The site considered here on CheW, a bacterial chemotaxis protein, poses a problem of mixed chemistry. Its strands and loops place hydrophobic side chains beside polar and acidic groups, so a binder must bury the former while leaving the latter either hydrated or paired. All structures and outcomes below come from prediction rather than measurement, and real binding may differ.

Target sequence: MQTAQQQQQQHAGTEMVQLATFFLGDELFGVNTLHVQEILTYQEITSVPLAPDYVRGLINLRGQIVTVIDLRCRLGFEKLPDEKTSMNLIVNSDEGLMSLLVDNIGNVLDIPVDRLVPPPGTIRGVAVHYIQDVCQLEDELLIVLDLQSVLQLA

Starting 64-residue minibinder: MSERRAILALRRRGKIYRAEVTEAEERNGVLRVRFVFDDVTEEELEELRREKFEGPEAEVERRR

Predicted complex (target, then binder):
Amino acid sequence: MQTAQQQQQQHAGTEMVQLATFFLGDELFGVNTLHVQEILTYQEITSVPLAPDYVRGLINLRGQIVTVIDLRCRLGFEKLPDEKTSMNLIVNSDEGLMSLLVDNIGNVLDIPVDRLVPPPGTIRGVAVHYIQDVCQLEDELLIVLDLQSVLQLA
Amino acid sequence: MSERRAILALRRRGKIYRAEVTEAEERNGVLRVRFVFDDVTEEELEELRREKFEGPEAEVERRR
Repeated sequence: MQTAQQQQQQHAGTEMVQLATFFLGDELFGVNTLHVQEILTYQEITSVPLAPDYVRGLINLRGQIVTVIDLRCRLGFEKLPDEKTSMNLIVNSDEGLMSLLVDNIGNVLDIPVDRLVPPPGTIRGVAVHYIQDVCQLEDELLIVLDLQSVLQLA
Repeated sequence: MSERRAILALRRRGKIYRAEVTEAEERNGVLRVRFVFDDVTEEELEELRREKFEGPEAEVERRR
């Protein structure tokens, strides 16, 4: 009867993590909600010459300047046909606020920590150093991003 | 809380520069910014100042 005992221990001792989820195309990603400040629709972006392609530019968020990362570009996806359909996921980092441009916002999920496993390697074309963990859901794979690696500009 | 500033990476001739936006103002739909670079030589600073910016109007300085 190992299954019943495992179920009790799983619930009694399992720490949960809450993930803000989002999409690039059909692929589902997540980051810890502790890093998420807010979610916004498309904002006018000022491009900055000399910035790498994955640094889309700057936005003015209520008087605060926020650096915008084109997450599709950062992770090696093709650009959206119409960028104005994108969303801004505003995240905190040690260097300040940044925005991740994403296709759409998913549900906030509570995931048991023991269901998060290290990536075996490149998944869905995303290099492993951008991936903190993965979790198999009923109909799709959730890729938890290593936010520090994604936001590293230099 | 502590004031937060925008940080950018700028790439020129294979070198990546970290810049901080310390001032920003918008006039007539044009963002005017001041980039402050850490750890650049005088020569690098002058090269960065000569770059044509096709978005924001920009001032380029070195952190004192």

Mutations are always in the binder, and each variant is built on and compared with the template, the best design so far. The starting design is the first template, and it cannot be placed reliably on CheW.

The first variant combines R4W, in a loop, with G55Y, in the helix, and is predicted to impair binding. Both mutations add aromatic surface, but the binder's position remains uncertain, so no contact can account for the result.

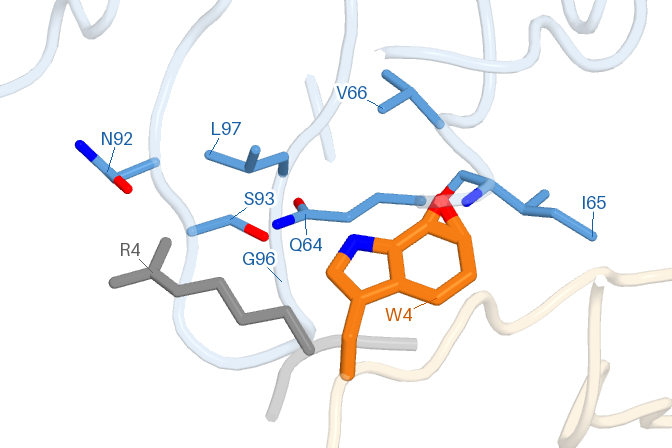
R4W near target Gln64, Ile65, Val66 and Asn92, with the old side chain gray, the new one orange and target residues blue. The close-ups each come from a single predicted structure, whose polar contacts are dashed; only those that persist from model to model count as bonds in the text.

E26L, in the second strand, is expected to hurt. It exchanges a carboxylate for a hydrophobic group, and with neither design docking reliably, the cause is unknown.

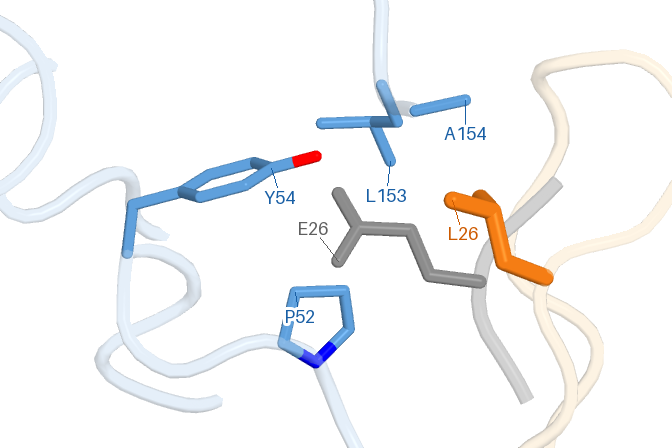
E26L near target Pro52, Tyr54, Leu153 and Ala154, with the old binder overlaid on the new pose.

Together, R4L, L8F and R11Y are predicted to impair binding. Removing two positive charges and adding rings to the first strand still yields no defined complex.

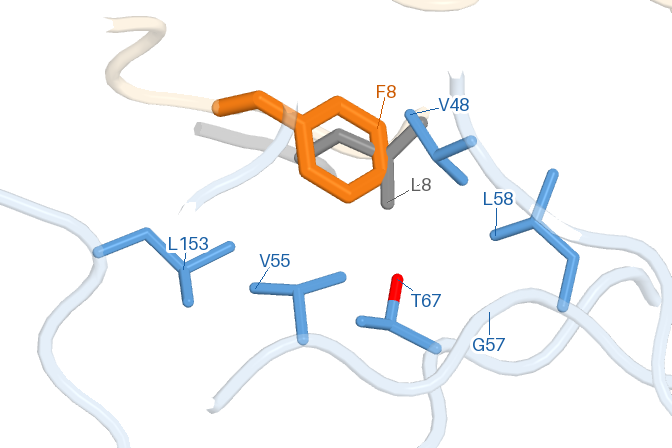
L8F near target Val48, Val55, Leu58, Thr67 and Leu153.

Pairing R4V with L10R is expected to hurt. The loop loses a charge and the first strand gains one, but the placement is too uncertain to implicate either.

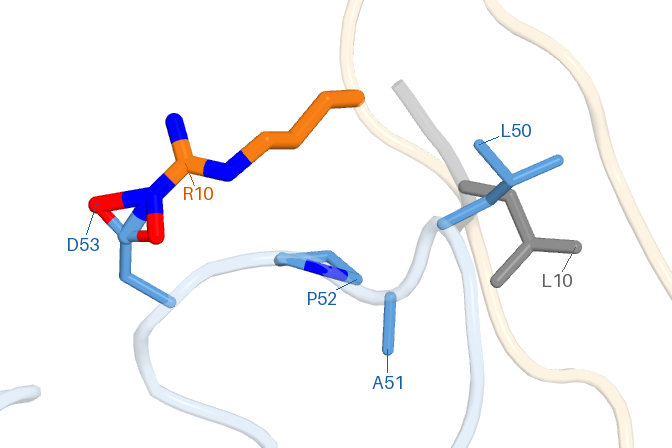
L10R near target Leu50, Ala51, Pro52 and Asp53, with the old binder overlaid on the new pose.

E51H, in the helix, leaves predicted binding about the same. Replacing the acid with an imidazole does not settle the binder on the target, and the starting design remains the template.

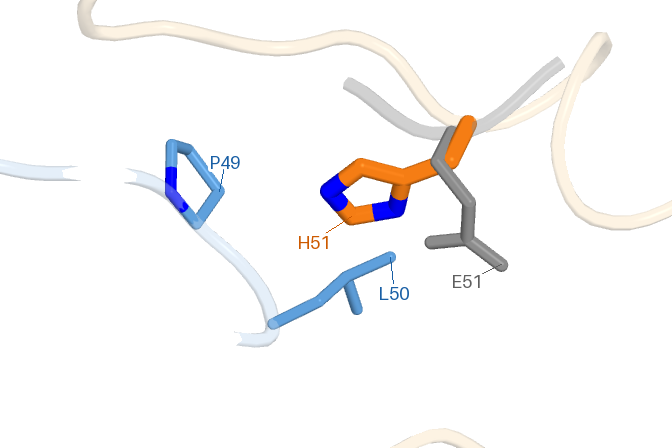
E51H near target Pro49 and Leu50.

The combination of I7R, L8V and P56M is predicted to improve binding, and a defined complex emerges. In the binder's first strand, Arg7 forms a salt bridge with target Glu95 and a hydrogen bond between its own backbone and target Thr67. Val8 lightly brushes target Val48, Leu58, Thr67 and Leu153, while binder Met56, in a loop, rests against target Thr46 and Val48. Charge pairing and nonpolar contact both plausibly contribute, although the mutations cannot be credited separately. All three enter the template.

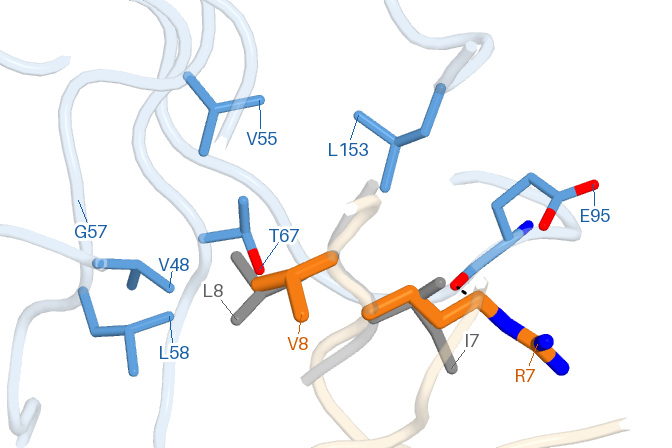
I7R and L8V near target Val48, Leu58, Thr67, Glu95 and Leu153.

A9L with R18Y is expected to hurt. In the template, binder Ala9 touches target Leu153, and Arg18, on the second strand, hydrogen-bonds to the backbone of target Ala154. The variant no longer docks reliably, perhaps because leucine fits poorly or because tyrosine cannot reproduce the arginine's bond.

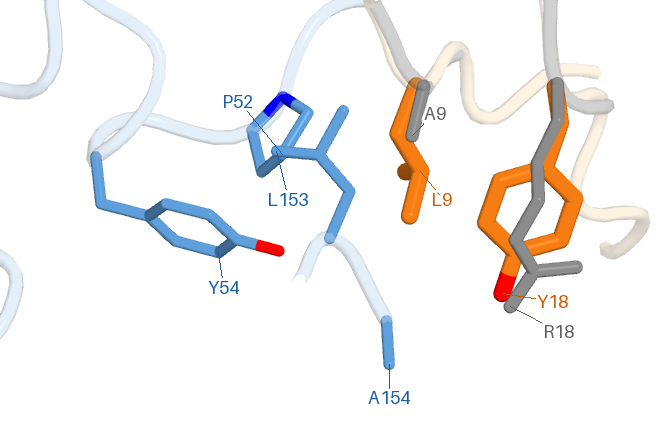
A9L and R18Y near target Pro52, Tyr54, Leu153 and Ala154.

L10A and M56F together are predicted to impair binding severely. Binder Leu10 had covered target Leu50 and Ala51, and Met56 had met target Thr46 and Val48. With one side chain shortened and the other made bulkier and stiffer, the pose becomes uncertain, and either change could be responsible.

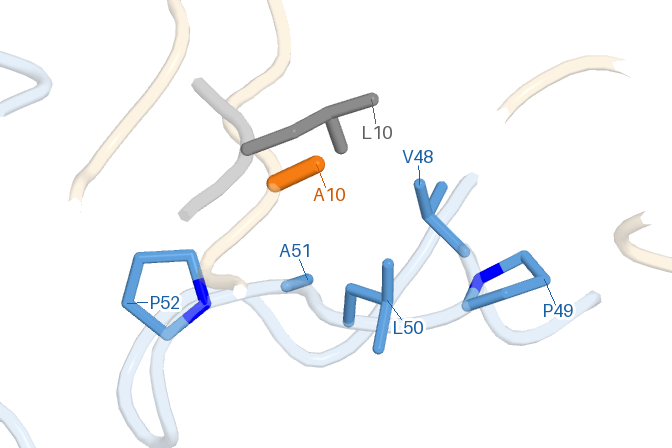
L10A near target Pro49, Leu50, Ala51 and Pro52.

A variant carrying R7I and R11P is expected to hurt greatly. Isoleucine cannot replace the salt bridge to target Glu95. Proline lacks an amide hydrogen and constrains the chain just where binder residue 11 made a main-chain hydrogen bond with that of target Leu50. Either effect might explain why the defined complex disappears.

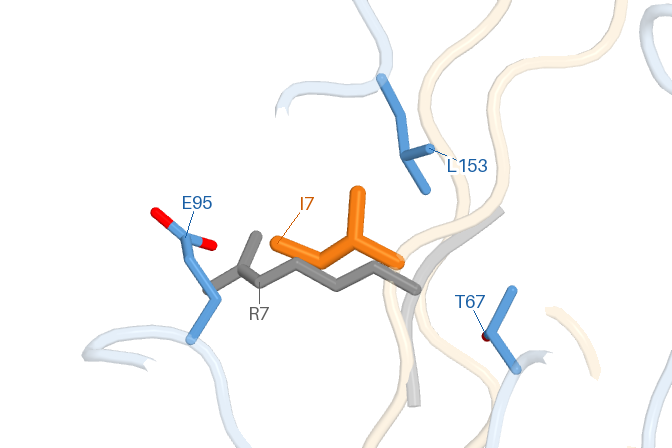
R7I near target Thr67, Glu95 and Leu153.

R11V alone is predicted to impair binding. The backbone bond to target Leu50 survives and the valine adds contact with target Pro52, so the contacts do not explain the decline.

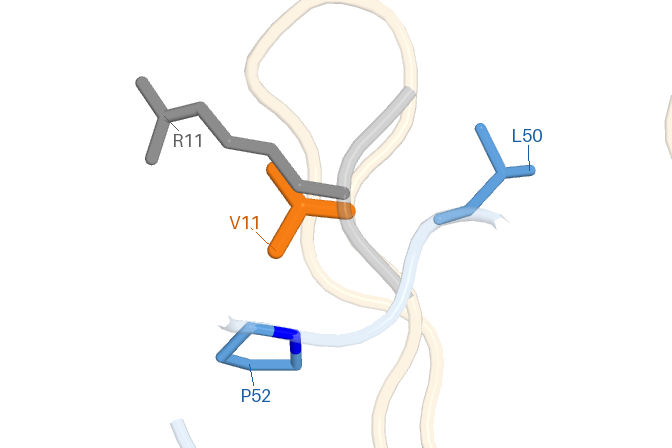
R11V near target Leu50 and Pro52.

A9P, in the first strand, is expected to help. Where alanine reached only target Leu153, the proline ring also meets Pro52, Val55 and Ala154. Binder Val8 settles against target Val48, although binder Arg4 loses a hydrogen bond to target Asn92. The compact ring appears to suit this nonpolar hollow, and it may also stiffen the strand in a useful shape. Pro9 is carried forward.

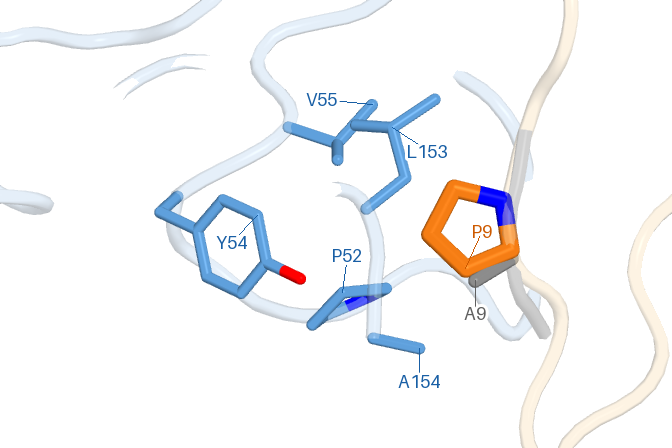
A9P near target Pro52, Tyr54, Val55, Leu153 and Ala154.

Shortening a third-strand residue with V33A is predicted to impair binding. The valine only grazed target Leu58, but alanine makes no consistent contact with CheW, and binder Met56 loses touch with target Val48. The valine may therefore support neighboring side chains as well as reaching the target.

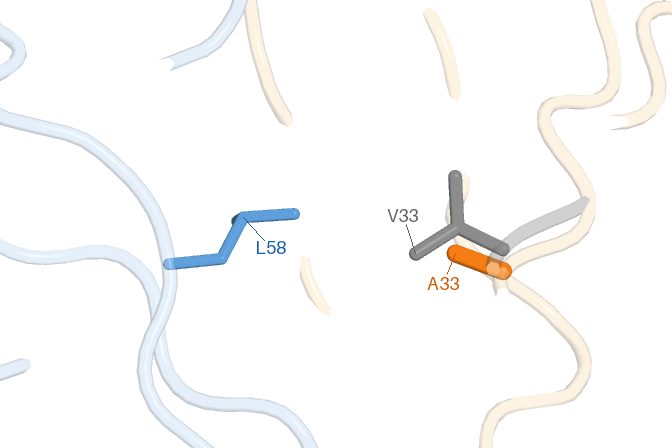
V33A near target Leu58.

R11V, now combined with K52L, is expected to help greatly. Residue 11 keeps its backbone bond to target Leu50. In the helix, Lys52 had made only glancing contact with target Pro49, whereas leucine lies firmly against the ring. Binder Met56 also gains Pro49 and binder Val33 gains target Leu58, while binder Phe53 and Leu31 lose those respective partners.

Since R11V alone was unfavorable, the likelier source of the gain is an uncharged side chain covering Pro49. That remains an inference, because K52L is not tested alone and the template has since acquired Pro9. Both mutations are retained.

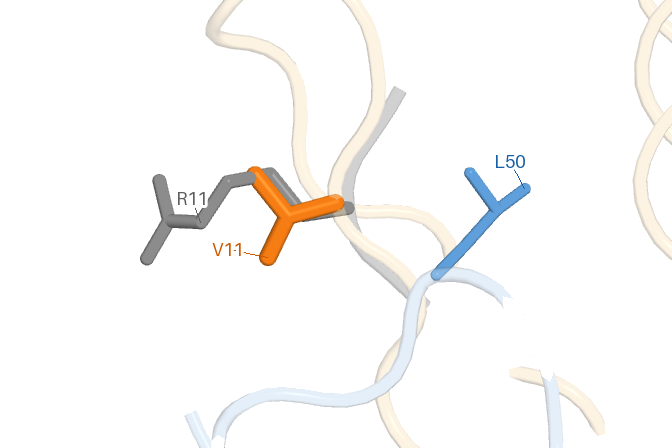
R11V near target Leu50.

On its own, M56F is predicted to impair binding sharply. Phenylalanine reaches the same target residues as methionine, Thr46, Val48 and Pro49, but binder Val33 loses contact with target Leu58. The rigid ring may displace nearby packing that the flexible methionine accommodates.

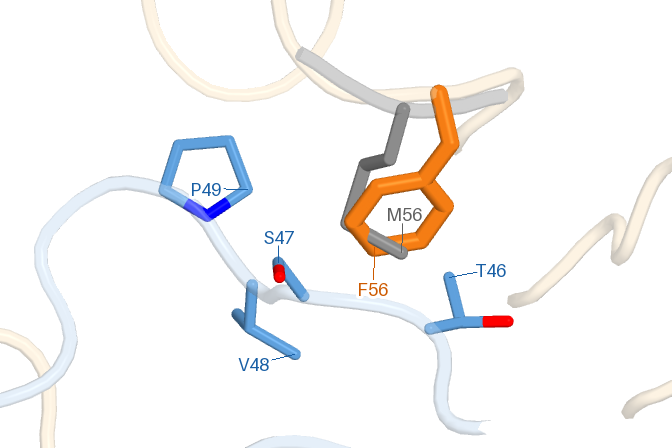
M56F near target Thr46, Ser47, Val48 and Pro49.

L31W, in the third strand, is expected to hurt substantially. Leucine contacted target Thr46 and Ile65. Tryptophan hydrogen-bonds to Thr46 and leans on target Asn60, but it gives up Ile65, and binder Glu26 loses its hydrogen bond to Asn60. The indole seems to disrupt more than its new bond repays.

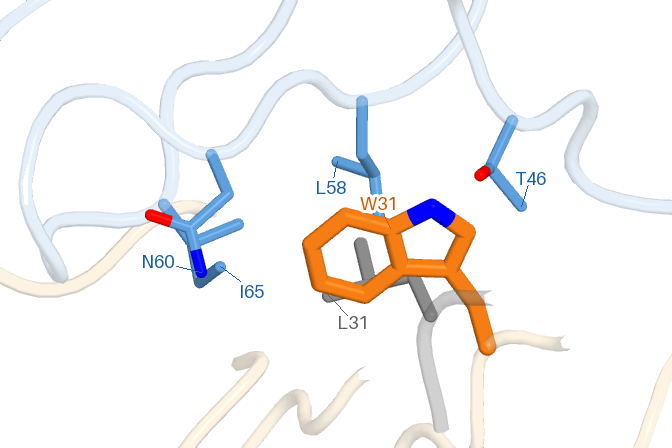
L31W near target Thr46, Leu58, Asn60 and Ile65.

The second-strand pair R18S and A24L is predicted to impair binding severely, and the pose is no longer reliable. Serine is probably too short to keep the arginine's bond to the backbone of target Ala154, and leucine may crowd target Ile65, which alanine already touched. The two effects cannot be separated.

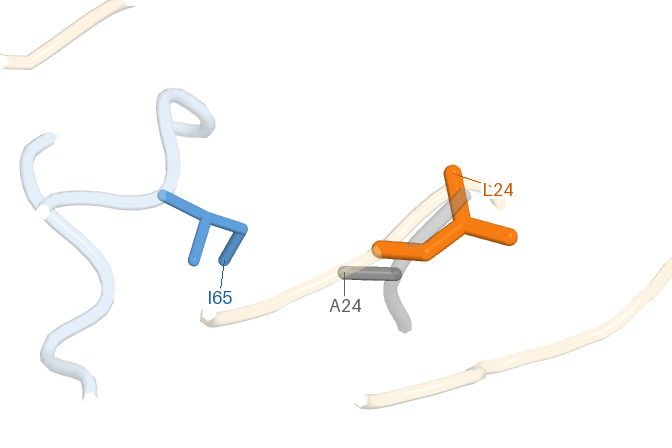
A24L near target Ile65, with the variant overlaid on the earlier design's pose.

Combining R7Y, R18K and M56F is expected to hurt greatly. Binder Tyr7 keeps the backbone bond to target Thr67 but forfeits the salt bridge to Glu95, which binder Lys18 takes up in place of the bond to target Ala154. Phe56 adds contact with target Ser47, and Val11 with target Pro52. However, binder Val8 loses target Val48 and Leu58, and binder Arg4 loses target Gly96. M56F was very unfavorable alone, so the cost of the other mutations is unclear.

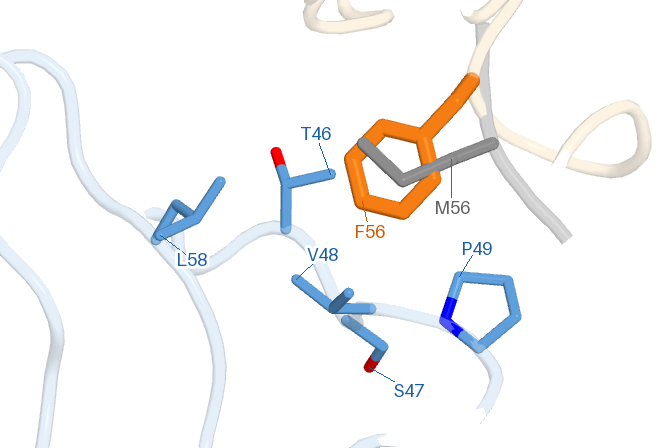
M56F near target Thr46, Ser47, Val48, Pro49 and Leu58.

E51A is predicted to make little difference. Alanine touches target Leu50 as glutamate did, suggesting that the carboxylate is dispensable. Binder Leu31 gains a backbone hydrogen bond to target Thr46 and contact with Leu58 and Ile59, while binder Val33 loses Leu58. The template keeps Glu51.

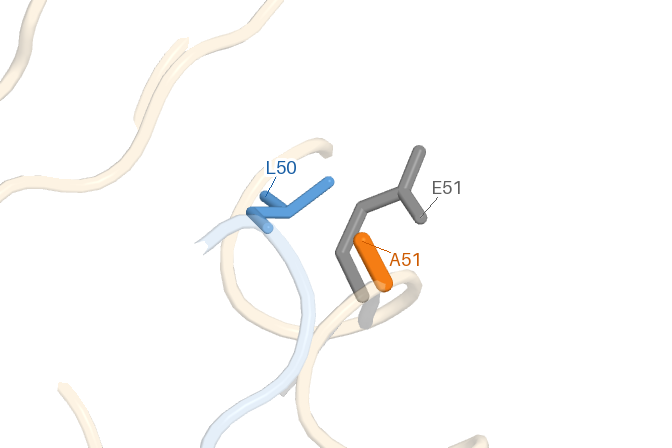
E51A near target Leu50.

With F35L, in the third strand, expected binding is essentially unchanged. The leucine does not keep the ring's contacts with target Val48 and Leu58, and binder Val33 also loses Leu58. New contacts may compensate: binder Val21 reaches Leu58, Val11 meets target Pro52, and the Leu31 backbone bonds to target Thr46. Phe35 stays in the template.

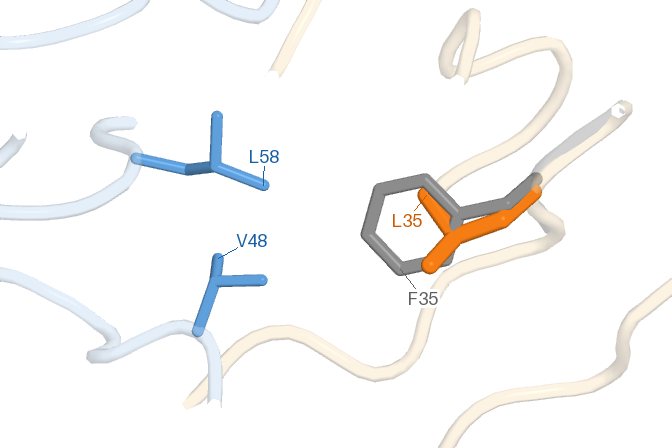
F35L near target Val48 and Leu58.

The best design overall carries I7R, L8V, A9P, R11V, K52L and P56M. It has a confidently modelled interface and is predicted to bind far better than the starting design.

Final sequence: MSERRARVPLVRRGKIYRAEVTEAEERNGVLRVRFVFDDVTEEELEELRRELFEGMEAEVERRR

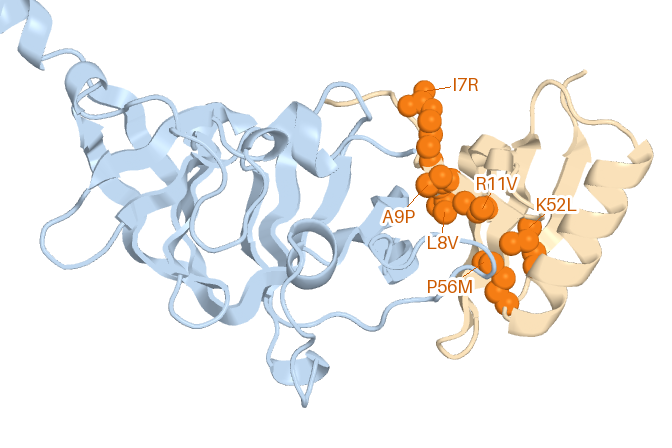
The final complex, with CheW pale blue, the binder pale orange and side chains that differ from the start as orange spheres.

For this target, the predictions favor close-fitting nonpolar side chains along the loop from Thr46 to Val55. The binder's first strand supplies Val8 against target Val48 and Leu58, Pro9 among target Pro52, Val55, Leu153 and Ala154, and Leu10 over target Leu50 and Ala51. Binder Leu52 and the flexible Met56 cover target Pro49. On the target's strands, Ile65 is met by small or medium aliphatic groups, including binder Ala24 and Leu31, and Leu58 by binder Val33.

The favored polar contacts run from binder Arg7 to target Glu95, from Arg18 to the backbone of target Ala154, and from Glu26 to target Asn60, with the binder's backbone bonding to target Thr67 at position 7 and Leu50 at position 11. None of these is tested in isolation. Binder positions 35 and 51 tolerate the smaller residues tried.

The predictions most clearly disfavor tryptophan at binder position 31, phenylalanine at 56 and alanine at 33. With less certainty, since they appear only in combinations, they also argue against shortening Leu10, enlarging Ala24, placing proline at 11 or replacing Arg7 or Arg18.